# Reading a nanobody interface on a Roadblock/LAMTOR2 protein

The target is a Roadblock/LAMTOR2 domain-containing protein from a Chloroflexota bacterium, and the sequence used may be just one domain of it.

Target sequence: MAQTIAAQLDKTLNDFERNVPHVQATAVVSTDGLVIASRLPSDVEEDRIGAMGAAILSISTRSGRELERGEMVRVLIEGTEGYILIRSVGEYAILVALVEKEVRLGLLFYEAKKCIQLLREIL

Starting nanobody: QVQLQESGGGLVQAGGSLRLSCKASGISSRRYISTWYRQAPGKERELVALITVRGNTETVDSVKGRFTISRDNVQNTVYLEMNNLKPEDTAVYYCNAFVVRIVQHYWGQGTQVTVSS

The site brings together both ends of the target chain, including Ile5, Gln8 and Arg120 through Leu123, along with Tyr92 and the stretch from Ser30 to Ile36. It mixes hydrophobic side chains with charged and polar groups.

Numbering is sequential along each chain, with no antibody scheme applied, and CDR1, CDR2 and CDR3 are the nanobody's binding loops. Every mutation is made in the binder, on the best design so far, called the parent sequence. All structures and binding effects here are computed estimates that only experiments could confirm.

## Design 1

What do V53I in CDR2 and I102T in CDR3 do to the starting nanobody?

Result: The design scores above the start and becomes the parent sequence. Binder Ile53, one carbon larger than valine, still rests against target Leu123, while the more polar Thr102 only grazes target Asp32 and Leu34, as isoleucine does. Binder Arg54 stops packing against the like-charged target Arg120 and now pairs with Glu121, which may contribute.

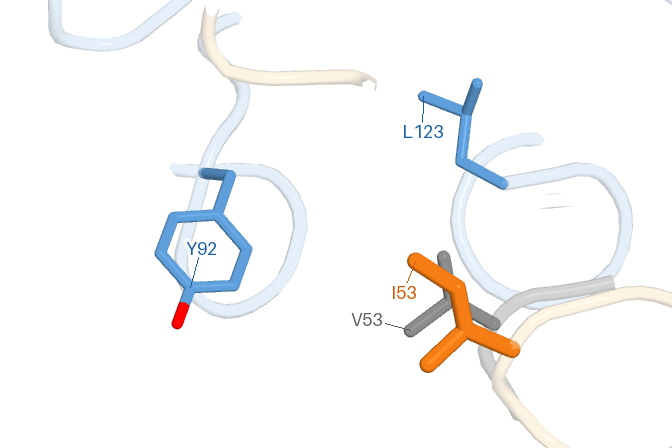
V53I near target Tyr92 and Leu123, with the old side chain gray, the new one orange and target residues blue. Throughout, dashed lines are the polar contacts of just the one model drawn; some don't hold up in repeat predictions, and the text doesn't count them.

## Design 2

How does the design respond to R31P in CDR1 with F98Q in CDR3?

Result: It scores far below the parent sequence, and no reliable complex is predicted. In the parent, binder Arg31 hydrogen-bonds to target Tyr92, and binder Phe98 lies against target Ile36. Proline cannot make that bond and restricts the loop, while glutamine replaces a hydrophobic ring with a polar amide. Either could be responsible.

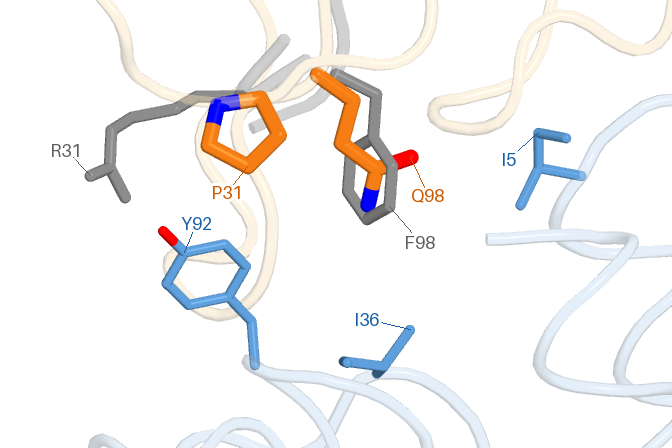
F98Q and R31P, laid onto the parent's pose, with target Ile5, Ile36 and Tyr92.

## Design 3

What follows from N56K in CDR2 and R101V in CDR3?

Result: The pair is predicted to be strongly deleterious. Binder Asn56 hydrogen-bonds to the side chain and backbone of target Glu121, but lysine hardly reaches it despite the opposite charge. Binder Val101 keeps arginine's backbone hydrogen bond to target Ser30 and its packing on Asp32 and Tyr92, but loses the salt bridge to Asp32. Binder Glu58 also lets go of target Gln8, so the losses span both loops.

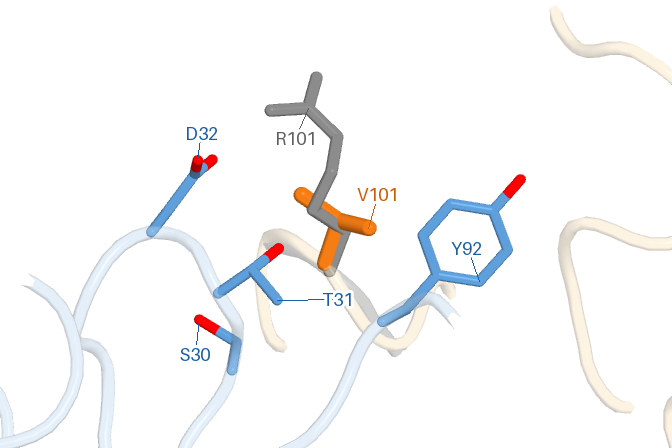
R101V beside target Ser30, Thr31, Asp32 and Tyr92.

## Design 4

What is the effect of L50F in CDR2 together with F98Y in CDR3?

Result: This design scores far below the parent sequence and has no dependable binding pose. The parent's Leu50 and Phe98 sit against target Ile5 and Ile36, respectively. Both replacements are larger, and tyrosine adds a hydroxyl, so crowding or an unsatisfied polar group is a plausible cause.

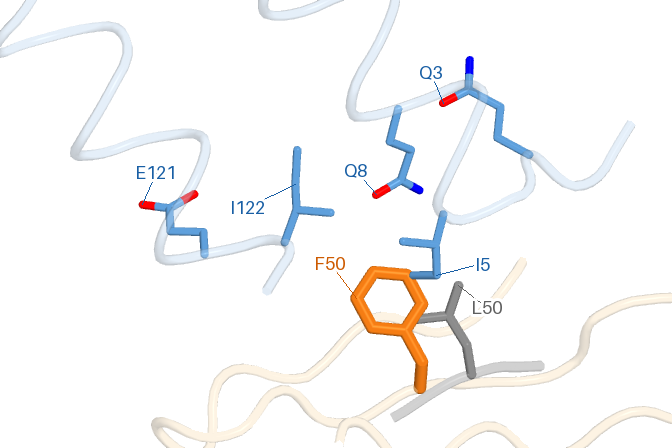
L50F with target Ile5, Gln8, Glu121 and Ile122.

## Design 5

How do R54K in CDR2 and R101I in CDR3 compare with the parent sequence?

Result: They score far below it, leaving the complex uncertain. The parent's Arg54 and Arg101 form salt bridges with target Glu121 and Asp32, respectively. Lysine keeps the charge with a shorter reach, whereas isoleucine removes it and branches close to the backbone. Their separate effects are unknown.

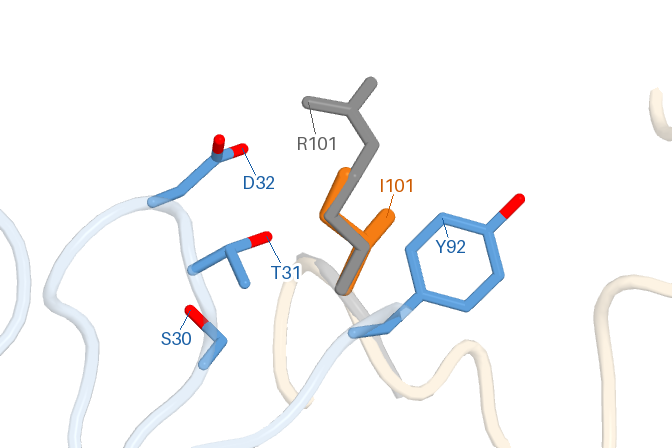
R101I, laid onto the parent's pose, with target Ser30, Asp32 and Tyr92.

## Design 6

What happens with R54M in CDR2 and V103I in CDR3?

Result: A large deleterious effect is predicted, with no trustworthy pose. Methionine cannot reproduce the salt bridge from binder Arg54 to target Glu121. Binder Val103 nestles against target Leu34 and Ile36, where even one extra carbon might fit poorly.

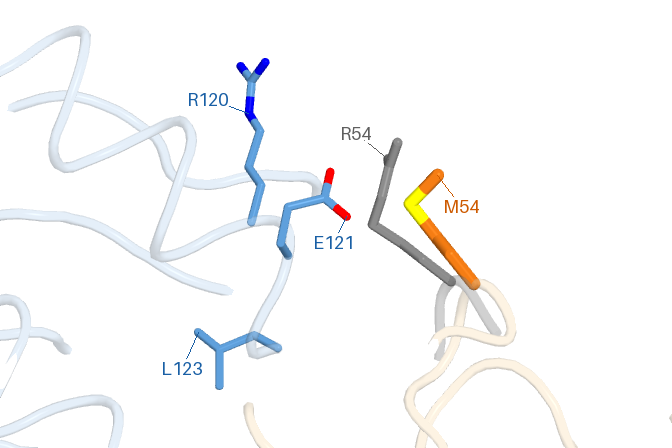
R54M, laid onto the parent's pose, with target Arg120, Glu121 and Leu123.

## Design 7

Where do I33E in CDR1 and R101H in CDR3 leave the design?

Result: It scores far below the parent sequence, and its placement on the target is unreliable. Binder Ile33 packs against target Ile5 and Leu123, a hydrophobic setting in which a carboxylate would be costly to bury. Histidine at binder position 101, short and usually neutral, is also unlikely to preserve the salt bridge to target Asp32.

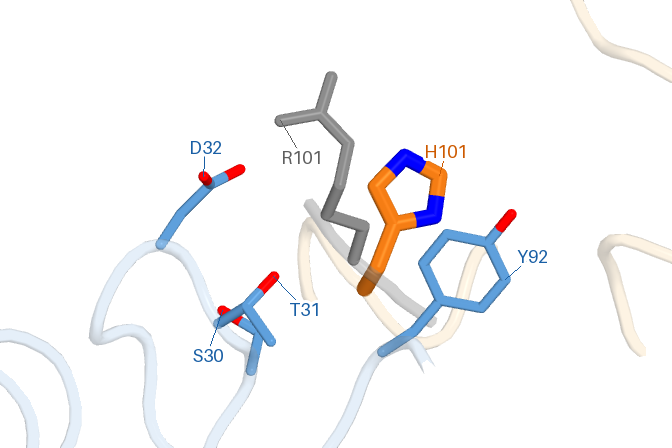
R101H near target Ser30, Thr31, Asp32 and Tyr92.

## Design 8

What if R101H is paired with R31G in CDR1?

Result: The combination is predicted to be about neutral, and the parent sequence stays. Binder Gly31 gives up the hydrogen bond to target Tyr92, and binder His101 retains only the backbone hydrogen bond to target Ser30. Neither arginine appears essential. That points toward I33E as the problem in design 7, unless glycine compensates for histidine here.

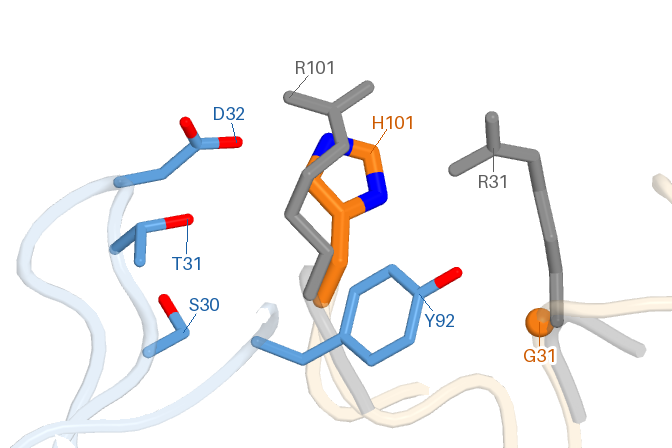
R101H and R31G with target Ser30, Asp32 and Tyr92.

## Design 9

How does the nanobody fare with R54F in CDR2 and R101F in CDR3?

Result: It scores far below the parent sequence, without a credible docked structure. Rigid, uncharged rings replace the flexible arginines that pair with target Glu121 and Asp32. Every design replacing binder Arg54 so far scores poorly, though each carries a second mutation that could be the cause.

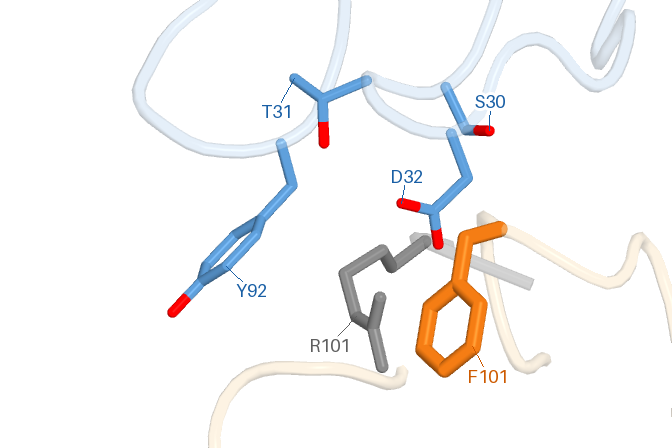
R101F alongside target Ser30, Thr31, Asp32 and Tyr92.

## Design 10

What do T52R and E58Q, both in CDR2, bring?

Result: Together they are predicted to be deleterious. Binder Arg52 keeps threonine's packing on target Ile122 and adds hydrogen bonds to target Gln8 and the backbone of Glu121 and Ile122. Binder Gln58 still bonds to target Gln8 but leaves Ala2. Meanwhile, binder Ile53 loses target Leu123, and binder Asn56 loses a hydrogen bond to target Glu121. The long arginine may gain its contacts at its neighbors' expense.

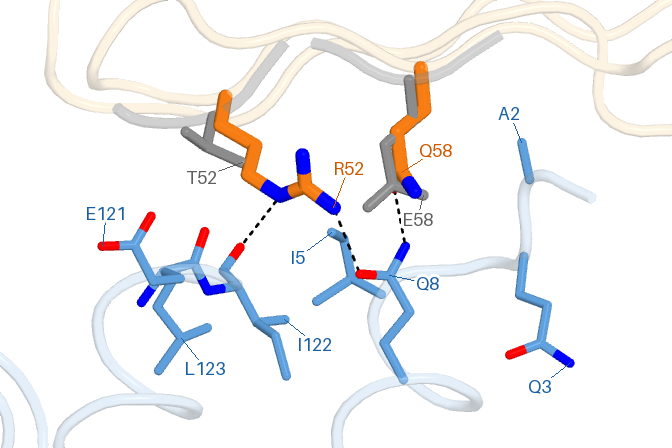
T52R and E58Q with target Ala2, Gln8, Glu121 and Ile122.

## Design 11

What happens when T52N accompanies E58Q?

Result: The design scores above the parent sequence and replaces it. Binder Asn52 trades packing on target Ile122 for Leu123 and hydrogen-bonds to the backbone of target Arg120, Glu121 and Leu123. Binder Gln58 keeps the bond to target Gln8. Designs 10 and 11 differ only at position 52, so asparagine is favored over arginine, probably because its short amide suits the backbone exposed at the helix end.

The surroundings adjust too. Binder Ile53 shifts from target Leu123 to Tyr92, binder Phe98 gains target Ile5, and binder Leu47 leaves target Thr4. Binder Arg54 loses its salt bridge and packs against target Arg120.

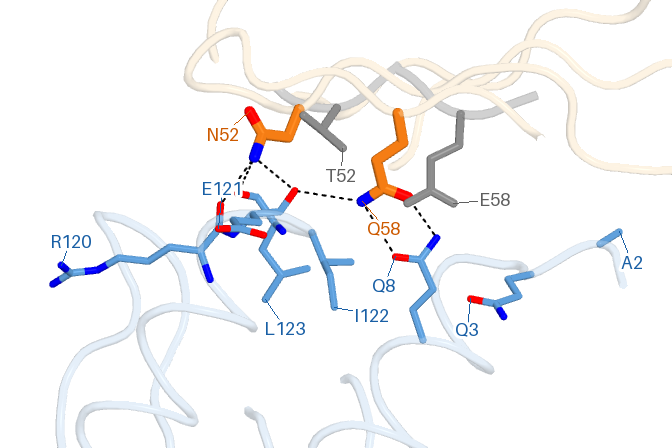
T52N and E58Q with target Gln8, Arg120, Glu121 and Leu123.

## Design 12

How do S28I and I33L, both in CDR1, affect the design?

Result: It scores far below the parent sequence. Binder position 28 has no lasting target contact either way, and binder Leu33 touches target Ile5 and Leu123 just as isoleucine does. The contacts do not explain the drop.

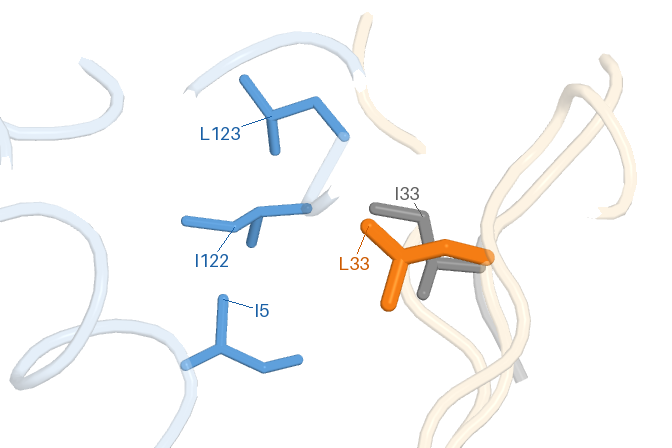
I33L near target Ile5, Ile122 and Leu123.

## Design 13

What comes of I33R in CDR1 with R101N in CDR3?

Result: These mutations are predicted to be strongly deleterious. Binder Arg33 keeps target Ile5 and hydrogen-bonds to Gln8 and the Ile122 backbone, but abandons Leu123. Binder Asn101 exchanges the salt bridge to target Asp32 for a hydrogen bond. Binder Leu50 loses target Ile5, although binder Ile53 and Gln58 gain contacts. The added polar contacts may not repay the disturbed hydrophobic packing.

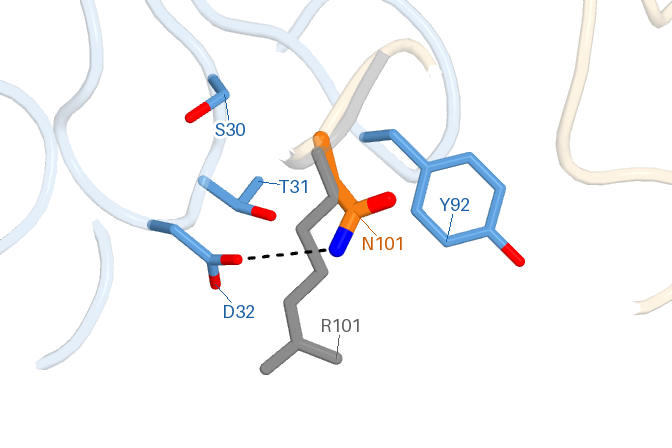
R101N with target Ser30, Thr31, Asp32 and Tyr92.

## Design 14

What do R31K in CDR1 and Q58N in CDR2 change?

Result: The design scores below the parent sequence. Binder Lys31 packs and hydrogen-bonds with target Tyr92, which the parent's arginine now only brushes. Binder Asn58, one carbon shorter than glutamine, loses the hydrogen bond to target Gln8 and touches Met1 instead. The shorter reach is the likelier cause.

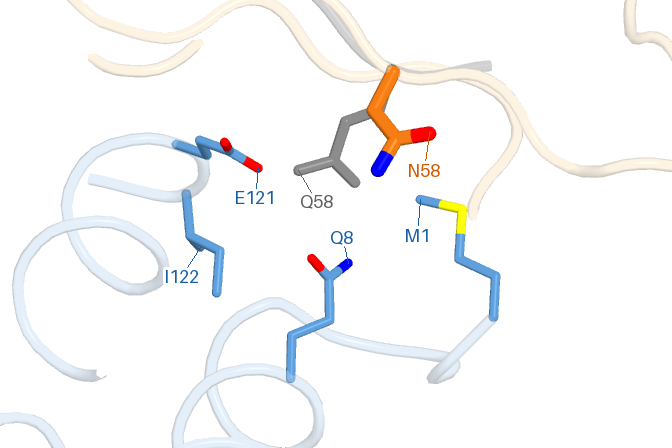
Q58N near target Met1, Gln8, Glu121 and Ile122.

## Design 15

How does the design respond to I33V in CDR1 and N56I in CDR2?

Result: The pair is predicted to be beneficial and gives the new parent sequence. Binder Val33 keeps target Ile5 and Leu123. Binder Ile56 packs against target Glu121, which the parent's asparagine scarcely touches by this stage. Binder Thr35, Leu47 and Phe98 gain contacts with target Ile5, Gln3 and Leu123, respectively. The smaller valine may let the surfaces settle closer, but neither mutation is tested alone.

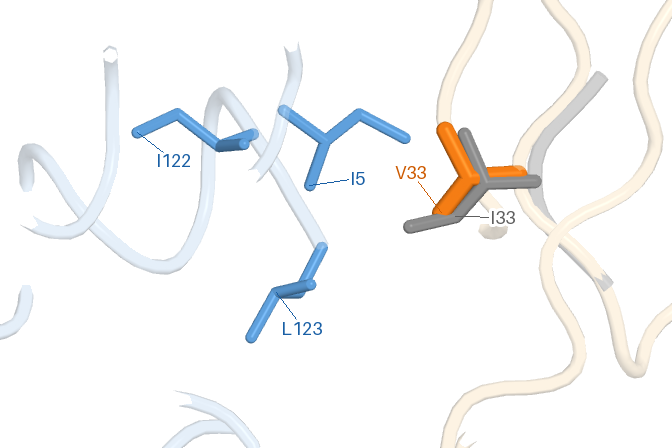
I33V beside target Ile5, Ile122 and Leu123.

## Design 16

What is the effect of R30Q in CDR1 with R101L in CDR3?

Result: The predicted effect is roughly neutral, so the parent sequence is retained. Binder Gln30 loses only a marginal contact with target Tyr92. Binder Leu101 forfeits the salt bridge but keeps the backbone bond to target Ser30 and packs on Thr31, Asp32 and Tyr92. As in design 8, the charge seems dispensable.

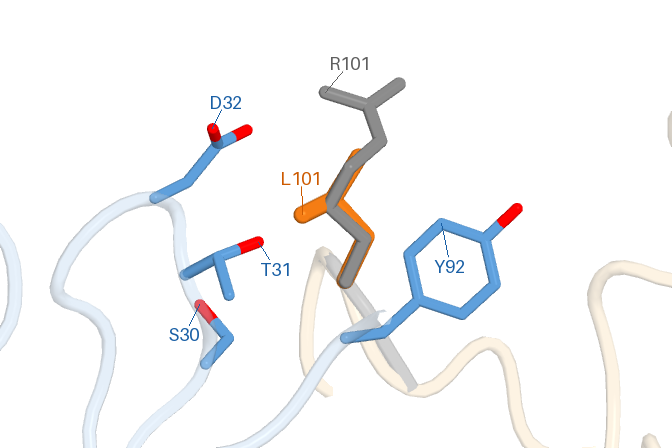
R101L with target Ser30, Thr31, Asp32 and Tyr92.

## Design 17

What follows from V100L and V103G, both in CDR3?

Result: The design scores far below the parent sequence. Binder Leu100 keeps valine's contacts with target Tyr92 and Leu123. Binder Gly103 loses all packing on target Leu34, Val35 and Ile36 and only skims Ser30, while binder Leu47 leaves target Gln3. The uncovered hydrophobic patch is the most plausible explanation.

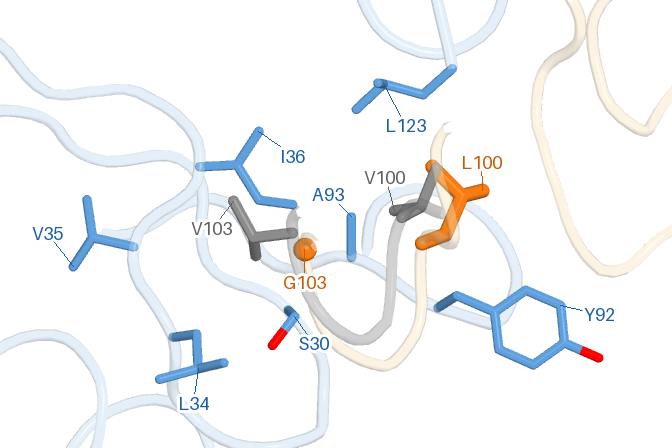
V100L and V103G with target Leu34, Val35, Ile36, Tyr92 and Leu123.

## The best design

Design 15 is the best overall, scoring far above the start with a confidently predicted interface. It carries I33V, T52N, V53I, N56I, E58Q and I102T.

Final sequence: QVQLQESGGGLVQAGGSLRLSCKASGISSRRYVSTWYRQAPGKERELVALINIRGITQTVDSVKGRFTISRDNVQNTVYLEMNNLKPEDTAVYYCNAFVVRTVQHYWGQGTQVTVSS

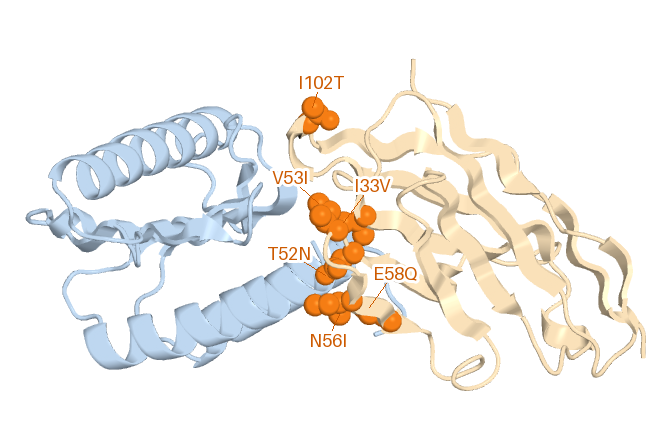
The whole final complex, with the target pale blue, the binder pale orange and side chains that differ from the start as orange spheres.

## What this target wants

The predictions favor a closely fitted hydrophobic center. Binder Val33, Leu50 and Phe98 cover target Ile5, while Val33, Phe98 and Val100 meet target Leu123. Binder Ile53 rests on target Tyr92, and binder Val103 covers target Leu34 through Ile36. Valine or isoleucine appears to suit binder position 33.

Around that center, the predictions favor a short amide at binder position 52 for the target's C-terminal backbone, glutamine's reach at 58 for target Gln8, and isoleucine at 56 against target Glu121. Binder position 101 bonds to target Ser30 through its backbone and accepts histidine or leucine in the pairs tested. Keeping binder Arg54 is prudent, although its final position near target Arg120 offers no clear reason.

The predictions argue against charge at binder position 33, arginine at 52, larger side chains at 50 and 98, a polar replacement at 98, and glycine or isoleucine at 103. Because mutations come in pairs, most of these preferences remain inferences.